# Substitutions in a minibinder against a YlbF family regulator

We begin with a tyrosine, an aromatic ring among the lysines and valines of one helix. It belongs to our target, a YlbF family regulator from Lactuca.

Here is the target: MKPAEMESIIHMLIGQAEEELDALTKLENDYYFNQEMKNEVLENMSCRPKYTNYLDMKEVINKSTYVASKRIMAIYSLKKETETTIQELRKLLKTLPEDDQPYME

And here is the starting binder, 64 residues forming three helices: MSDDDDDDDEEIRRALSKALDHLYSEIKASGGDDRAILRIILKMFKDLSETYDHDFVILFFLLL

Predicted structure:
Amino acid sequence: MKPAEMESIIHMLIGQAEEELDALTKLENDYYFNQEMKNEVLENMSCRPKYTNYLDMKEVINKSTYVASKRIMAIYSLKKETETTIQELRKLLKTLPEDDQPYME
Amino acid sequence: MSDDDDDDDEEIRRALSKALDHLYSEIKASGGDDRAILRIILKMFKDLSETYDHDFVILFFLLL
């Protein structure tokens, strides 16, 4: 494969990884917005027993805490993996020779 | 009479608990696959948004 073709492919892969990182960042912002909204809703509801008694609080808290933890941990893990991929692709891009254009003045 | 009102409240409680139980079980079954976990959560949100009204979906988000 020609170096110029490989450079074009690497730029495409970097672009795809950056789009994935942006999508993961939006998911992270959604998570923090959900947590902030949860706190505001709970404060504004005045802790009415009717609302809290709709759910088995102990079992609900345990399961929702597990799910929330897995959600944010997965987001952080994938963001770190994607950032590493971008760094590696940019290093690879710097190792490519500038091919054969100097003779074409 | 209050039983009639409690039937609606009980239906909401069962739907929320069922959705949470399903989500919890699928995430556990994923074996820690981060992409599968995010896919499972996003699919549940999409399915709930198509099935239930906005207030129910907001309530479910309070569980996460």

That tyrosine is the target's Tyr66, and the binder's first helix lies against it. All structures and outcomes here are computed, with each effect judged by comparing scores for predicted interfaces. We compare each variant with the best design so far, which we call the reference.

## R35M

The binder's Arg35, in helix 2, forms a salt bridge with target Glu20 and rests on Leu78. With methionine here, the variant scores far below the reference and has no reliable pose. Methionine keeps a long chain but lacks the charge, so the salt bridge probably matters.

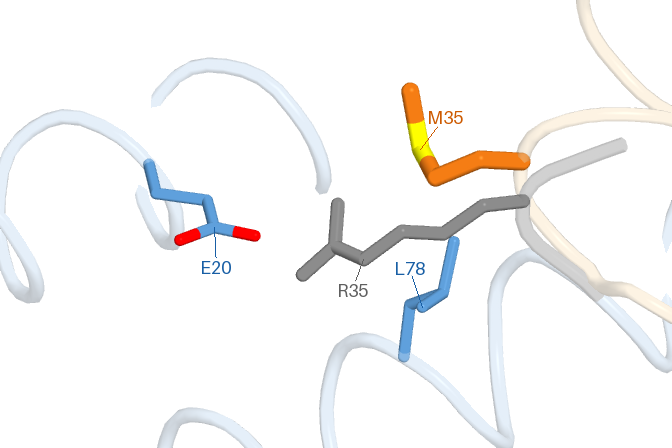
R35M beside target Glu20 and Leu78, with the old side chain gray, the new one orange and target residues blue. Each close-up shows one of several predicted models, with close polar atoms joined by dashes; the text goes by what most predictions agree on, which may be fewer bonds.

## L20W, L38A and L59K

These substitutions replace a leucine in each binder helix. Leu20 touches target Val60 and Lys63, Leu38 touches Ala74 and Ile75, and Leu59 touches Tyr51. The modelled interface deteriorates. The binder docks differently, with Trp20 near target Met45, Tyr51 and Tyr54, Ala38 against Asn34 and Met37, and Lys59 without a lasting partner. We cannot single out a cause.

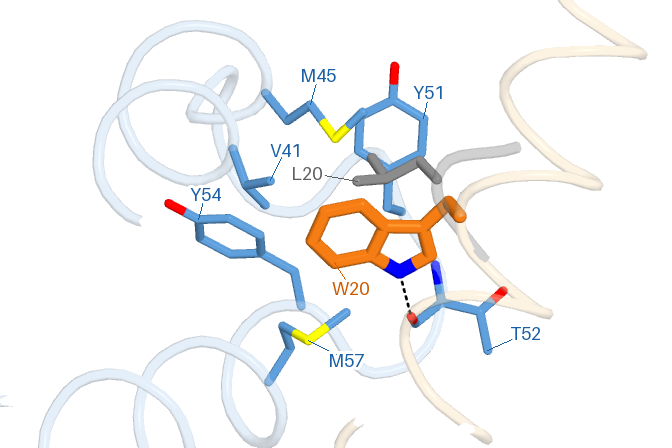
L20W, with binders superimposed, near target Val41, Met45, Tyr51, Thr52, Tyr54 and Met57.

## K28E

Back in helix 1, the binder's Lys28 lies against target Tyr66. Reverse its charge, and the modelled interface deteriorates sharply, leaving no dependable pose. Lysine's long chain and positive tip may suit the aromatic ring better than a carboxylate does.

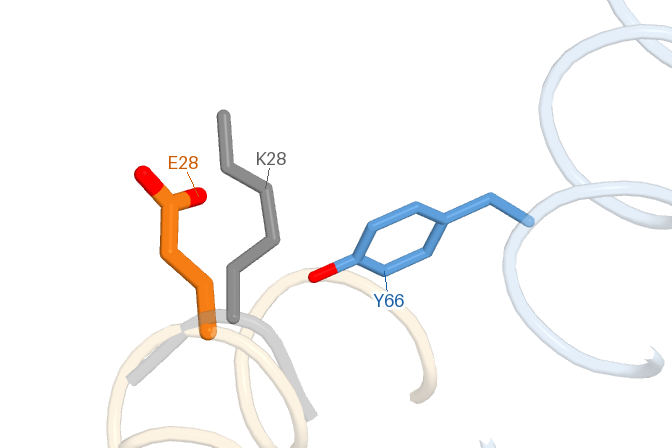
K28E, with binders superimposed, beside target Tyr66.

## L64V

The binder's last residue, Leu64, touches target Val67 and makes a backbone hydrogen bond to Gln35. Valine scores above it, giving us a new reference. The Val67 contact survives, while the backbone bond moves to target Arg71. Perhaps the shorter side chain lets the terminus settle more comfortably.

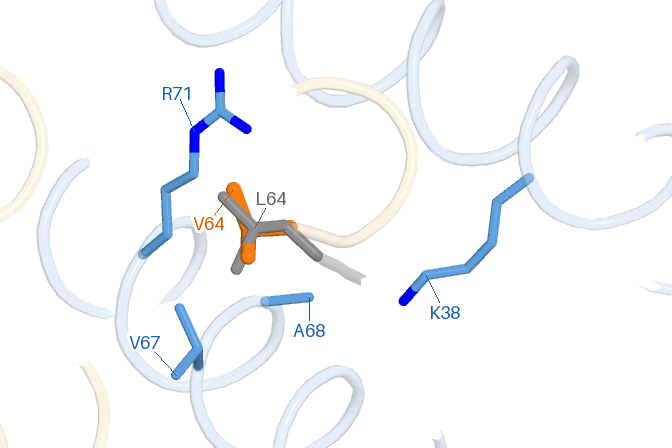
L64V among target Lys38, Val67, Ala68 and Arg71.

## R13V, L62I and V64T

In this reference, the binder's Arg13 has no stable partner, Leu62 touches target Met37 and Val41, and Val64 keeps the contacts we just saw. The modelled interface improves, and we carry all three substitutions forward.

Val13 now nestles against target Tyr51, Tyr54 and Leu55, Ile62 adds Lys38, and Thr64 preserves valine's contacts. Binder Glu10 also reaches target Tyr54, and binder Leu63 reaches Leu42 and Met45. Better hydrophobic packing is a plausible explanation, though we cannot divide the credit.

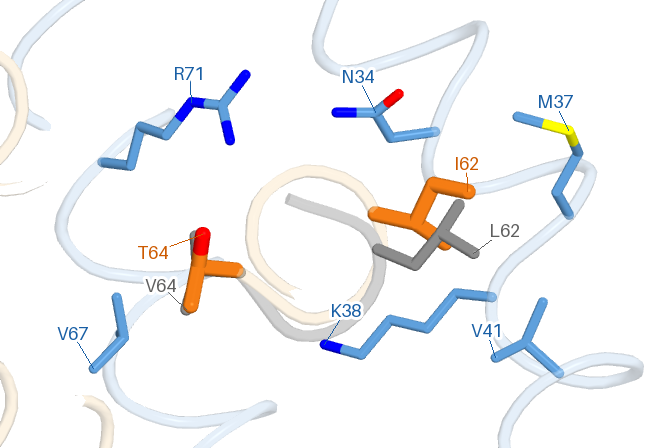
L62I and V64T with target Asn34, Met37, Lys38, Val41, Val67 and Arg71.

## Y24E, K28D and F61K

The binder's Tyr24 and Lys28 both meet target Tyr66, with Tyr24 also touching Lys63. Binder Phe61 rests on target Asp30 and Asn34, making a backbone hydrogen bond to the latter. This variant scores far below the reference. The pose shifts, neither new acid finds a steady partner, and Lys61 only grazes Asn34. Losing the packing around Tyr66 may contribute, as K28E suggests.

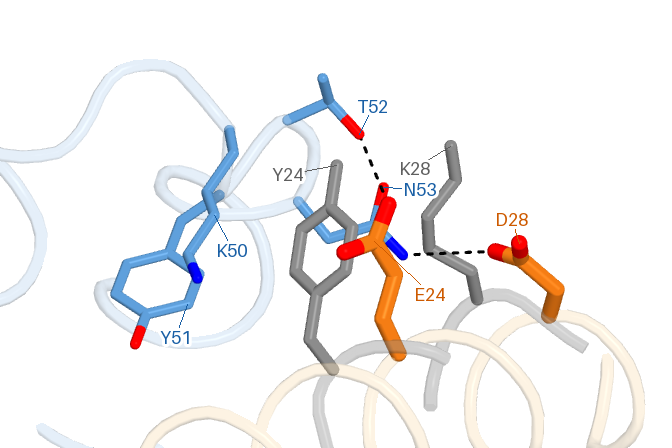
Y24E and K28D, with binders superimposed, and target Lys50, Tyr51, Thr52 and Asn53.

## F61M

Now the binder's Phe61 changes alone, from its place against target Asp30 and Asn34. Methionine improves the modelled interface and joins the reference. Its backbone hydrogen bond goes to target Arg71, while binder Leu42, Phe45 and Ile62 gain contacts with target Leu27, Arg71 and Asn34, respectively. Trading a rigid ring for a flexible chain may let these neighbors sit closer.

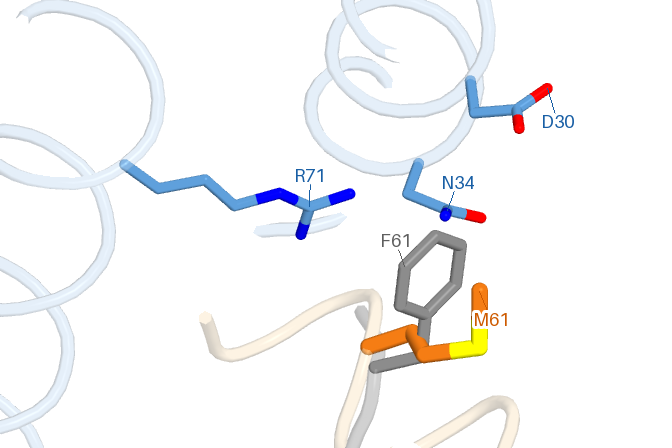
F61M with target Asp30, Asn34 and Arg71.

## I37L

The binder's Ile37, in helix 2, sits against target Lys70 and Ala74. Its isomer leucine scores below it. Only the Lys70 contact remains, and binder Met61 loses its hydrogen bond to target Arg71. With size unchanged, the likely issue is where the side chain branches.

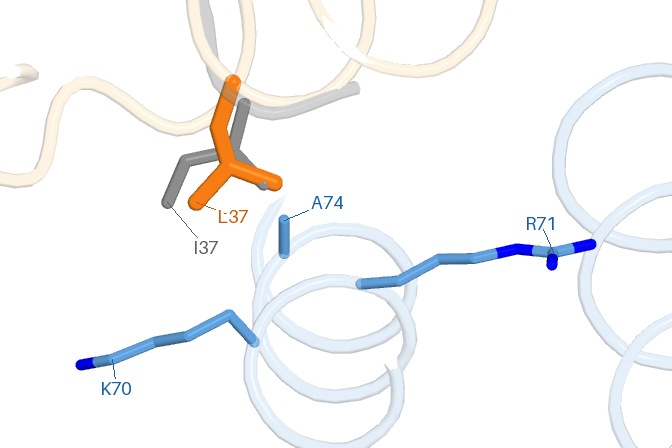
I37L beside target Lys70, Arg71 and Ala74.

## R14V

Arg14, in the binder's first helix, leans on target Tyr54. With valine, the modelled interface is essentially unchanged, and we keep the reference. Val14 makes no lasting contact, which suggests this one is dispensable.

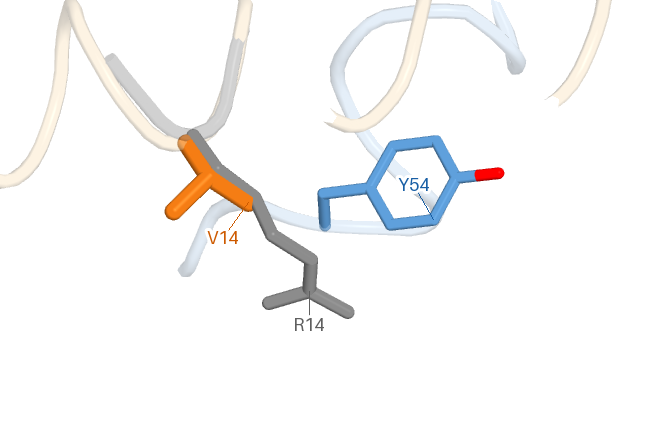
R14V near target Tyr54.

## I27F, R35A and L38Y

Binder Ile27 touches target Tyr66, Val67 and Lys70. Binder Arg35 pairs with Glu20, and Leu38 now rests on Ile75 and Leu78. Changing all three makes the modelled interface deteriorate severely, and no convincing pose emerges. Removing the salt bridge could be enough, although the two new rings may also crowd the surface.

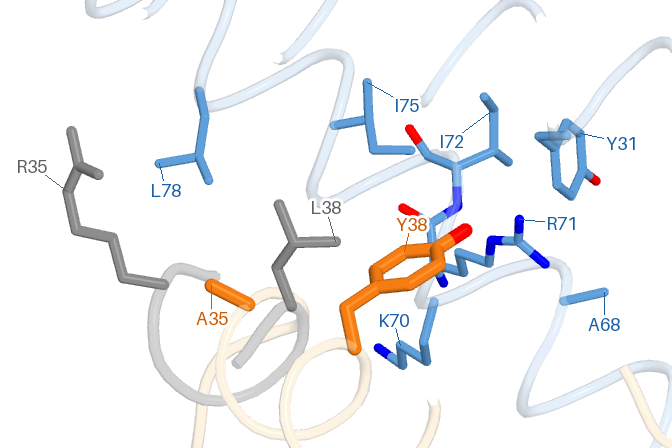
L38Y and R35A, with binders superimposed, near target Tyr31, Lys70, Arg71, Ile75 and Leu78.

## D9S, R14Y and Y24D

All three sit in binder helix 1, where Asp9 touches target Lys50, Arg14 touches Tyr54, and Tyr24 touches Lys63 and Tyr66. The variant scores below the reference. Ser9 just brushes target Arg48, Tyr14 has no steady partner, and Asp24 scarcely reaches Tyr66. Binder Val13 also trades target Lys50 and Tyr51 for Asp56. Losing the ring at position 24 is a plausible cause, but it is not isolated.

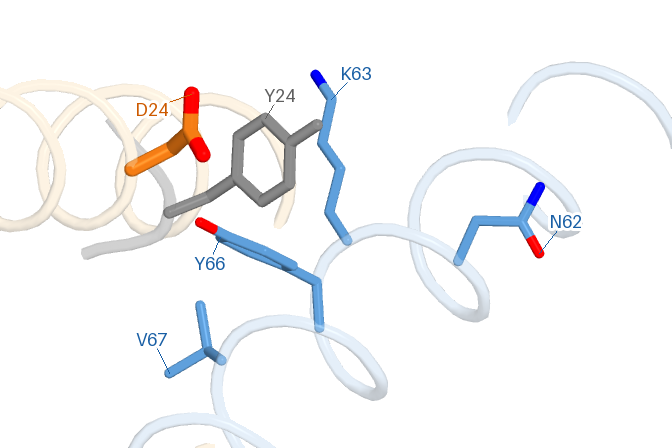
Y24D with target Asn62, Lys63, Tyr66 and Val67.

## L20Y

We return to the binder's Leu20, against target Val60 and Lys63. With tyrosine, the modelled interface deteriorates. The ring keeps both partners and adds Ser64 and Val67, yet binder Val13 and Arg14 lose target Tyr54. Extra bulk seems to displace the start of the helix, so local gains can carry a cost elsewhere.

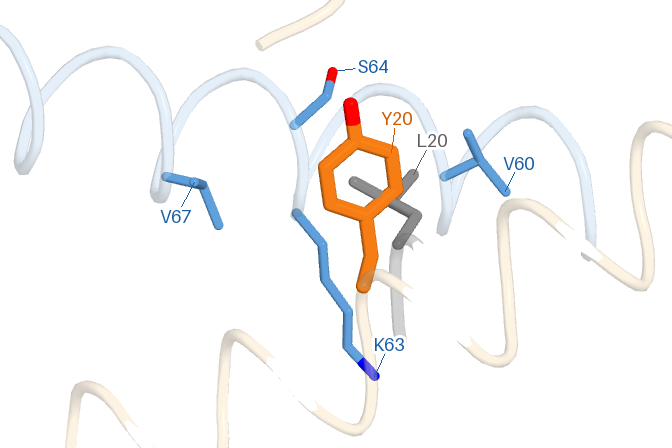
L20Y among target Val60, Lys63, Ser64 and Val67.

## L63S

The binder's Leu63, in helix 3, lies on target Leu42 and Met45, and its backbone hydrogen bonds to Lys38 and Ser64. Serine scores far below leucine. Of those contacts, only the bond to Ser64 survives, and the pose shifts. A small polar side chain presumably cannot cover this hydrophobic patch.

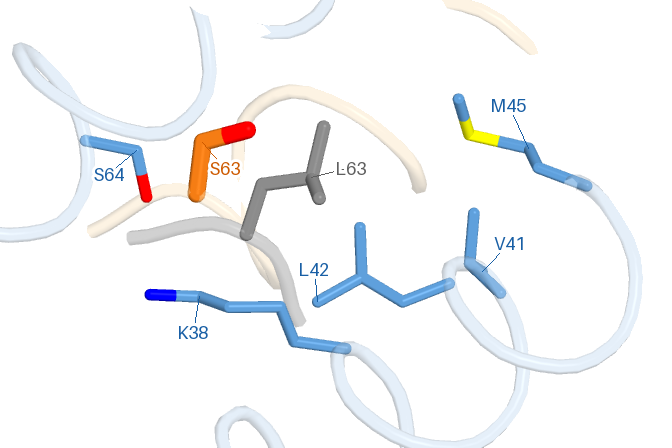
L63S with target Lys38, Val41, Leu42, Met45 and Ser64.

## T64I

At the binder's terminus, Thr64 touches target Val67. Isoleucine takes the variant below the reference score. It adds target Ser64 and a backbone bond to Arg71, but binder Glu10 and Val13 lose target Tyr54. Together with L64V, this suggests that compact side chains fit best here.

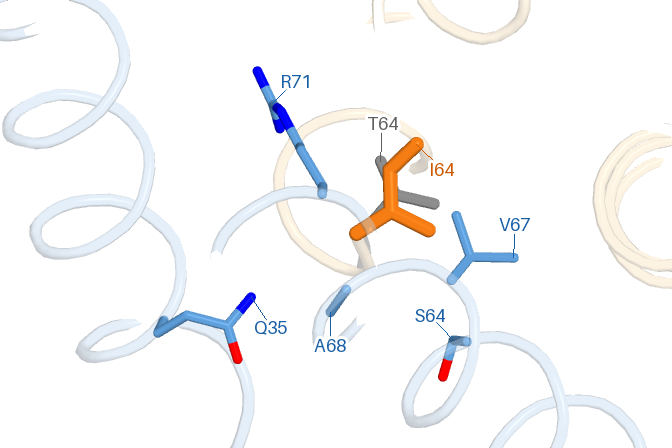
T64I with target Gln35, Ser64, Val67, Ala68 and Arg71.

## L20M

Here methionine replaces the binder's Leu20, the partner of target Val60 and Lys63. The modelled interface deteriorates. Met20 exchanges Val60 for Ser64, and neighboring binder Asp21 loses its packing against target Lys63. Leucine's branched shape appears to matter as well as its hydrophobicity.

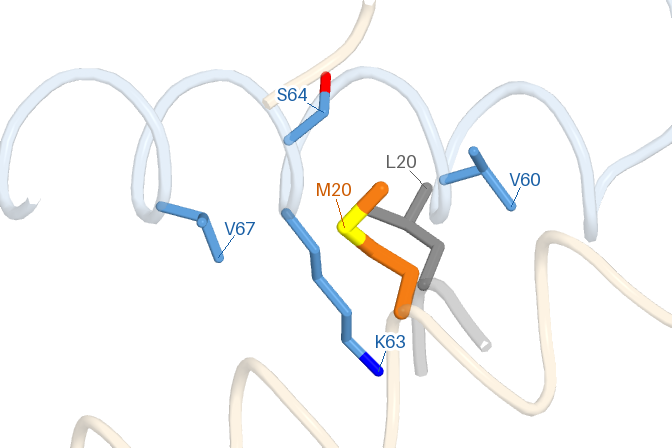
L20M among target Val60, Lys63, Ser64 and Val67.

## S17P, R35S and L59E

Binder Ser17 only skims target Leu55, and binder Leu59 now lightly touches Val41, Met45 and Tyr51. Arg35 holds its salt bridge to target Glu20. This combination scores far below the reference, without a trustworthy pose. The charge pair is removed again, and proline may also disrupt helix 1.

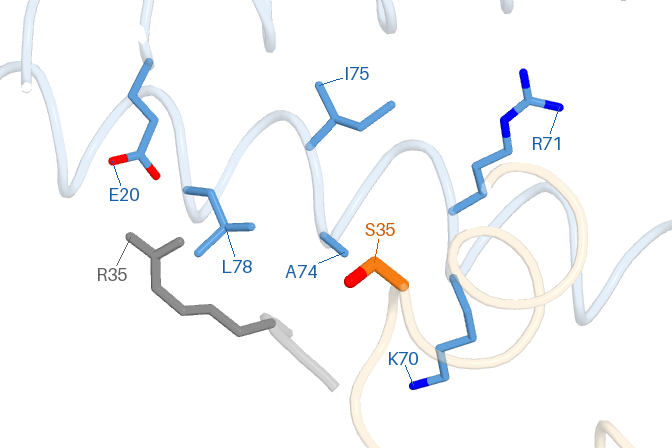
R35S, with binders superimposed, near target Glu20, Lys70, Arg71, Ala74, Ile75 and Leu78.

## V13L, L16P and T64F

The binder's Val13 contacts target Lys50, Tyr51, Tyr54 and Leu55, while Leu16 grazes Met45 and Thr64 touches Val67. The modelled interface deteriorates badly, and the binder's placement becomes uncertain. A proline within a helix is a natural suspect, though either larger side chain could contribute.

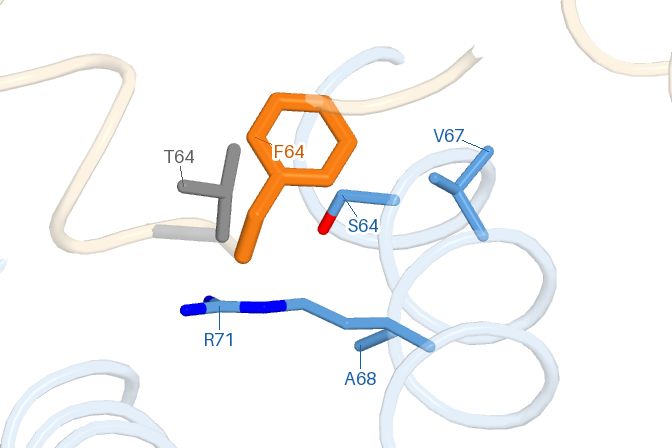
T64F with target Ser64, Val67, Ala68 and Arg71.

## L63M

The binder's Leu63, on target Leu42 and Met45, now becomes methionine. The variant scores about level with the reference, which stays in place. Met63 keeps both contacts and the backbone bond to target Lys38, though not the one to Ser64. Set beside serine, this suggests the patch needs a sizeable hydrophobic group, with some freedom in shape.

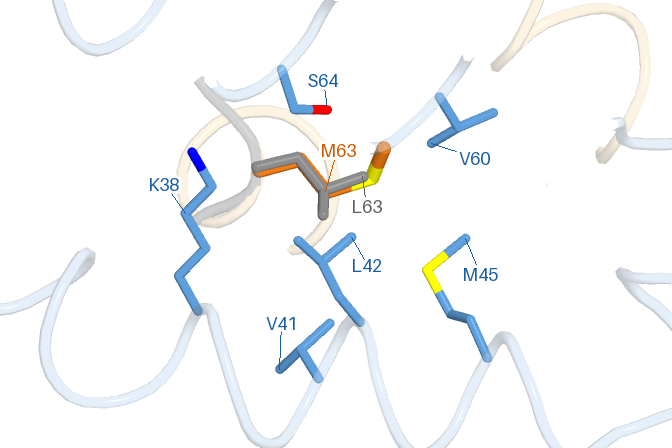
L63M with target Lys38, Val41, Leu42, Met45, Val60 and Ser64.

## I27W

The binder's Ile27 lies against target Tyr66, Val67 and Lys70. Tryptophan scores far below it, and no credible pose remains. Its double ring is probably too large for the space between the helices.

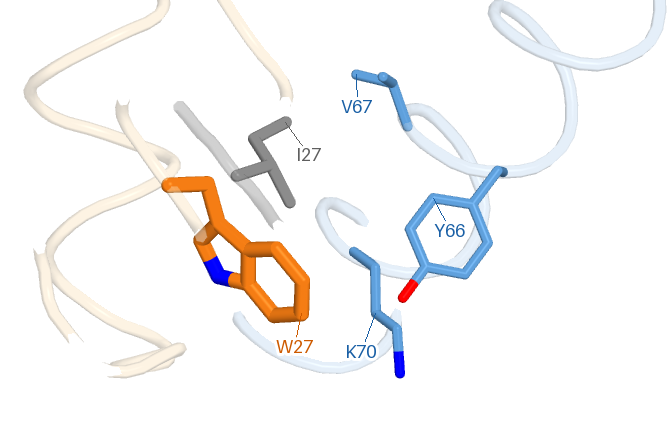
I27W beside target Tyr66, Val67 and Lys70.

## What this target wants

The best design is the F61M variant, which also carries R13V, L62I and threonine at position 64. It scores far above the start, with a confidently predicted interface.

Here is its sequence: MSDDDDDDDEEIVRALSKALDHLYSEIKASGGDDRAILRIILKMFKDLSETYDHDFVILFMILT

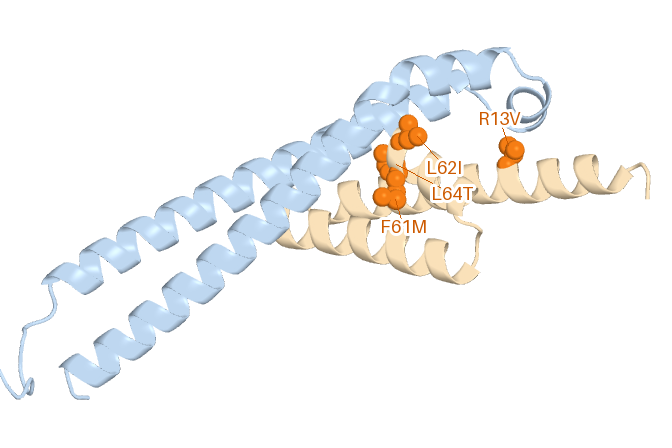
The final complex, with the target pale blue, the binder pale orange and side chains that differ from the start as orange spheres.

So what do the predictions favor? On binder helix 1, they favor Leu20 against target Val60 and Lys63, with Ile27, Lys28 and probably Tyr24 around our opening residue, Tyr66. Val13 suits the target's Tyr51 and Tyr54 patch, although it arrives with other substitutions, and position 14 looks tolerant.

On helix 2, they favor positively charged Arg35 opposite target Glu20, and isoleucine at 37 against Lys70 and Ala74. At the binder's far end, they favor methionine at 61, an aliphatic residue at 62, and leucine or methionine at 63 over target Leu42 and Met45. A compact valine or threonine at 64 suits target Val67.

The predictions argue against large rings at binder positions 20 and 27, acids facing target Tyr66, losing the charge at 35 and a small polar residue at 63. Helical prolines are suspect too, though they appear only in combinations. Throughout, the modelled interface favors side chains that fit their own patch while leaving the other contacts in place.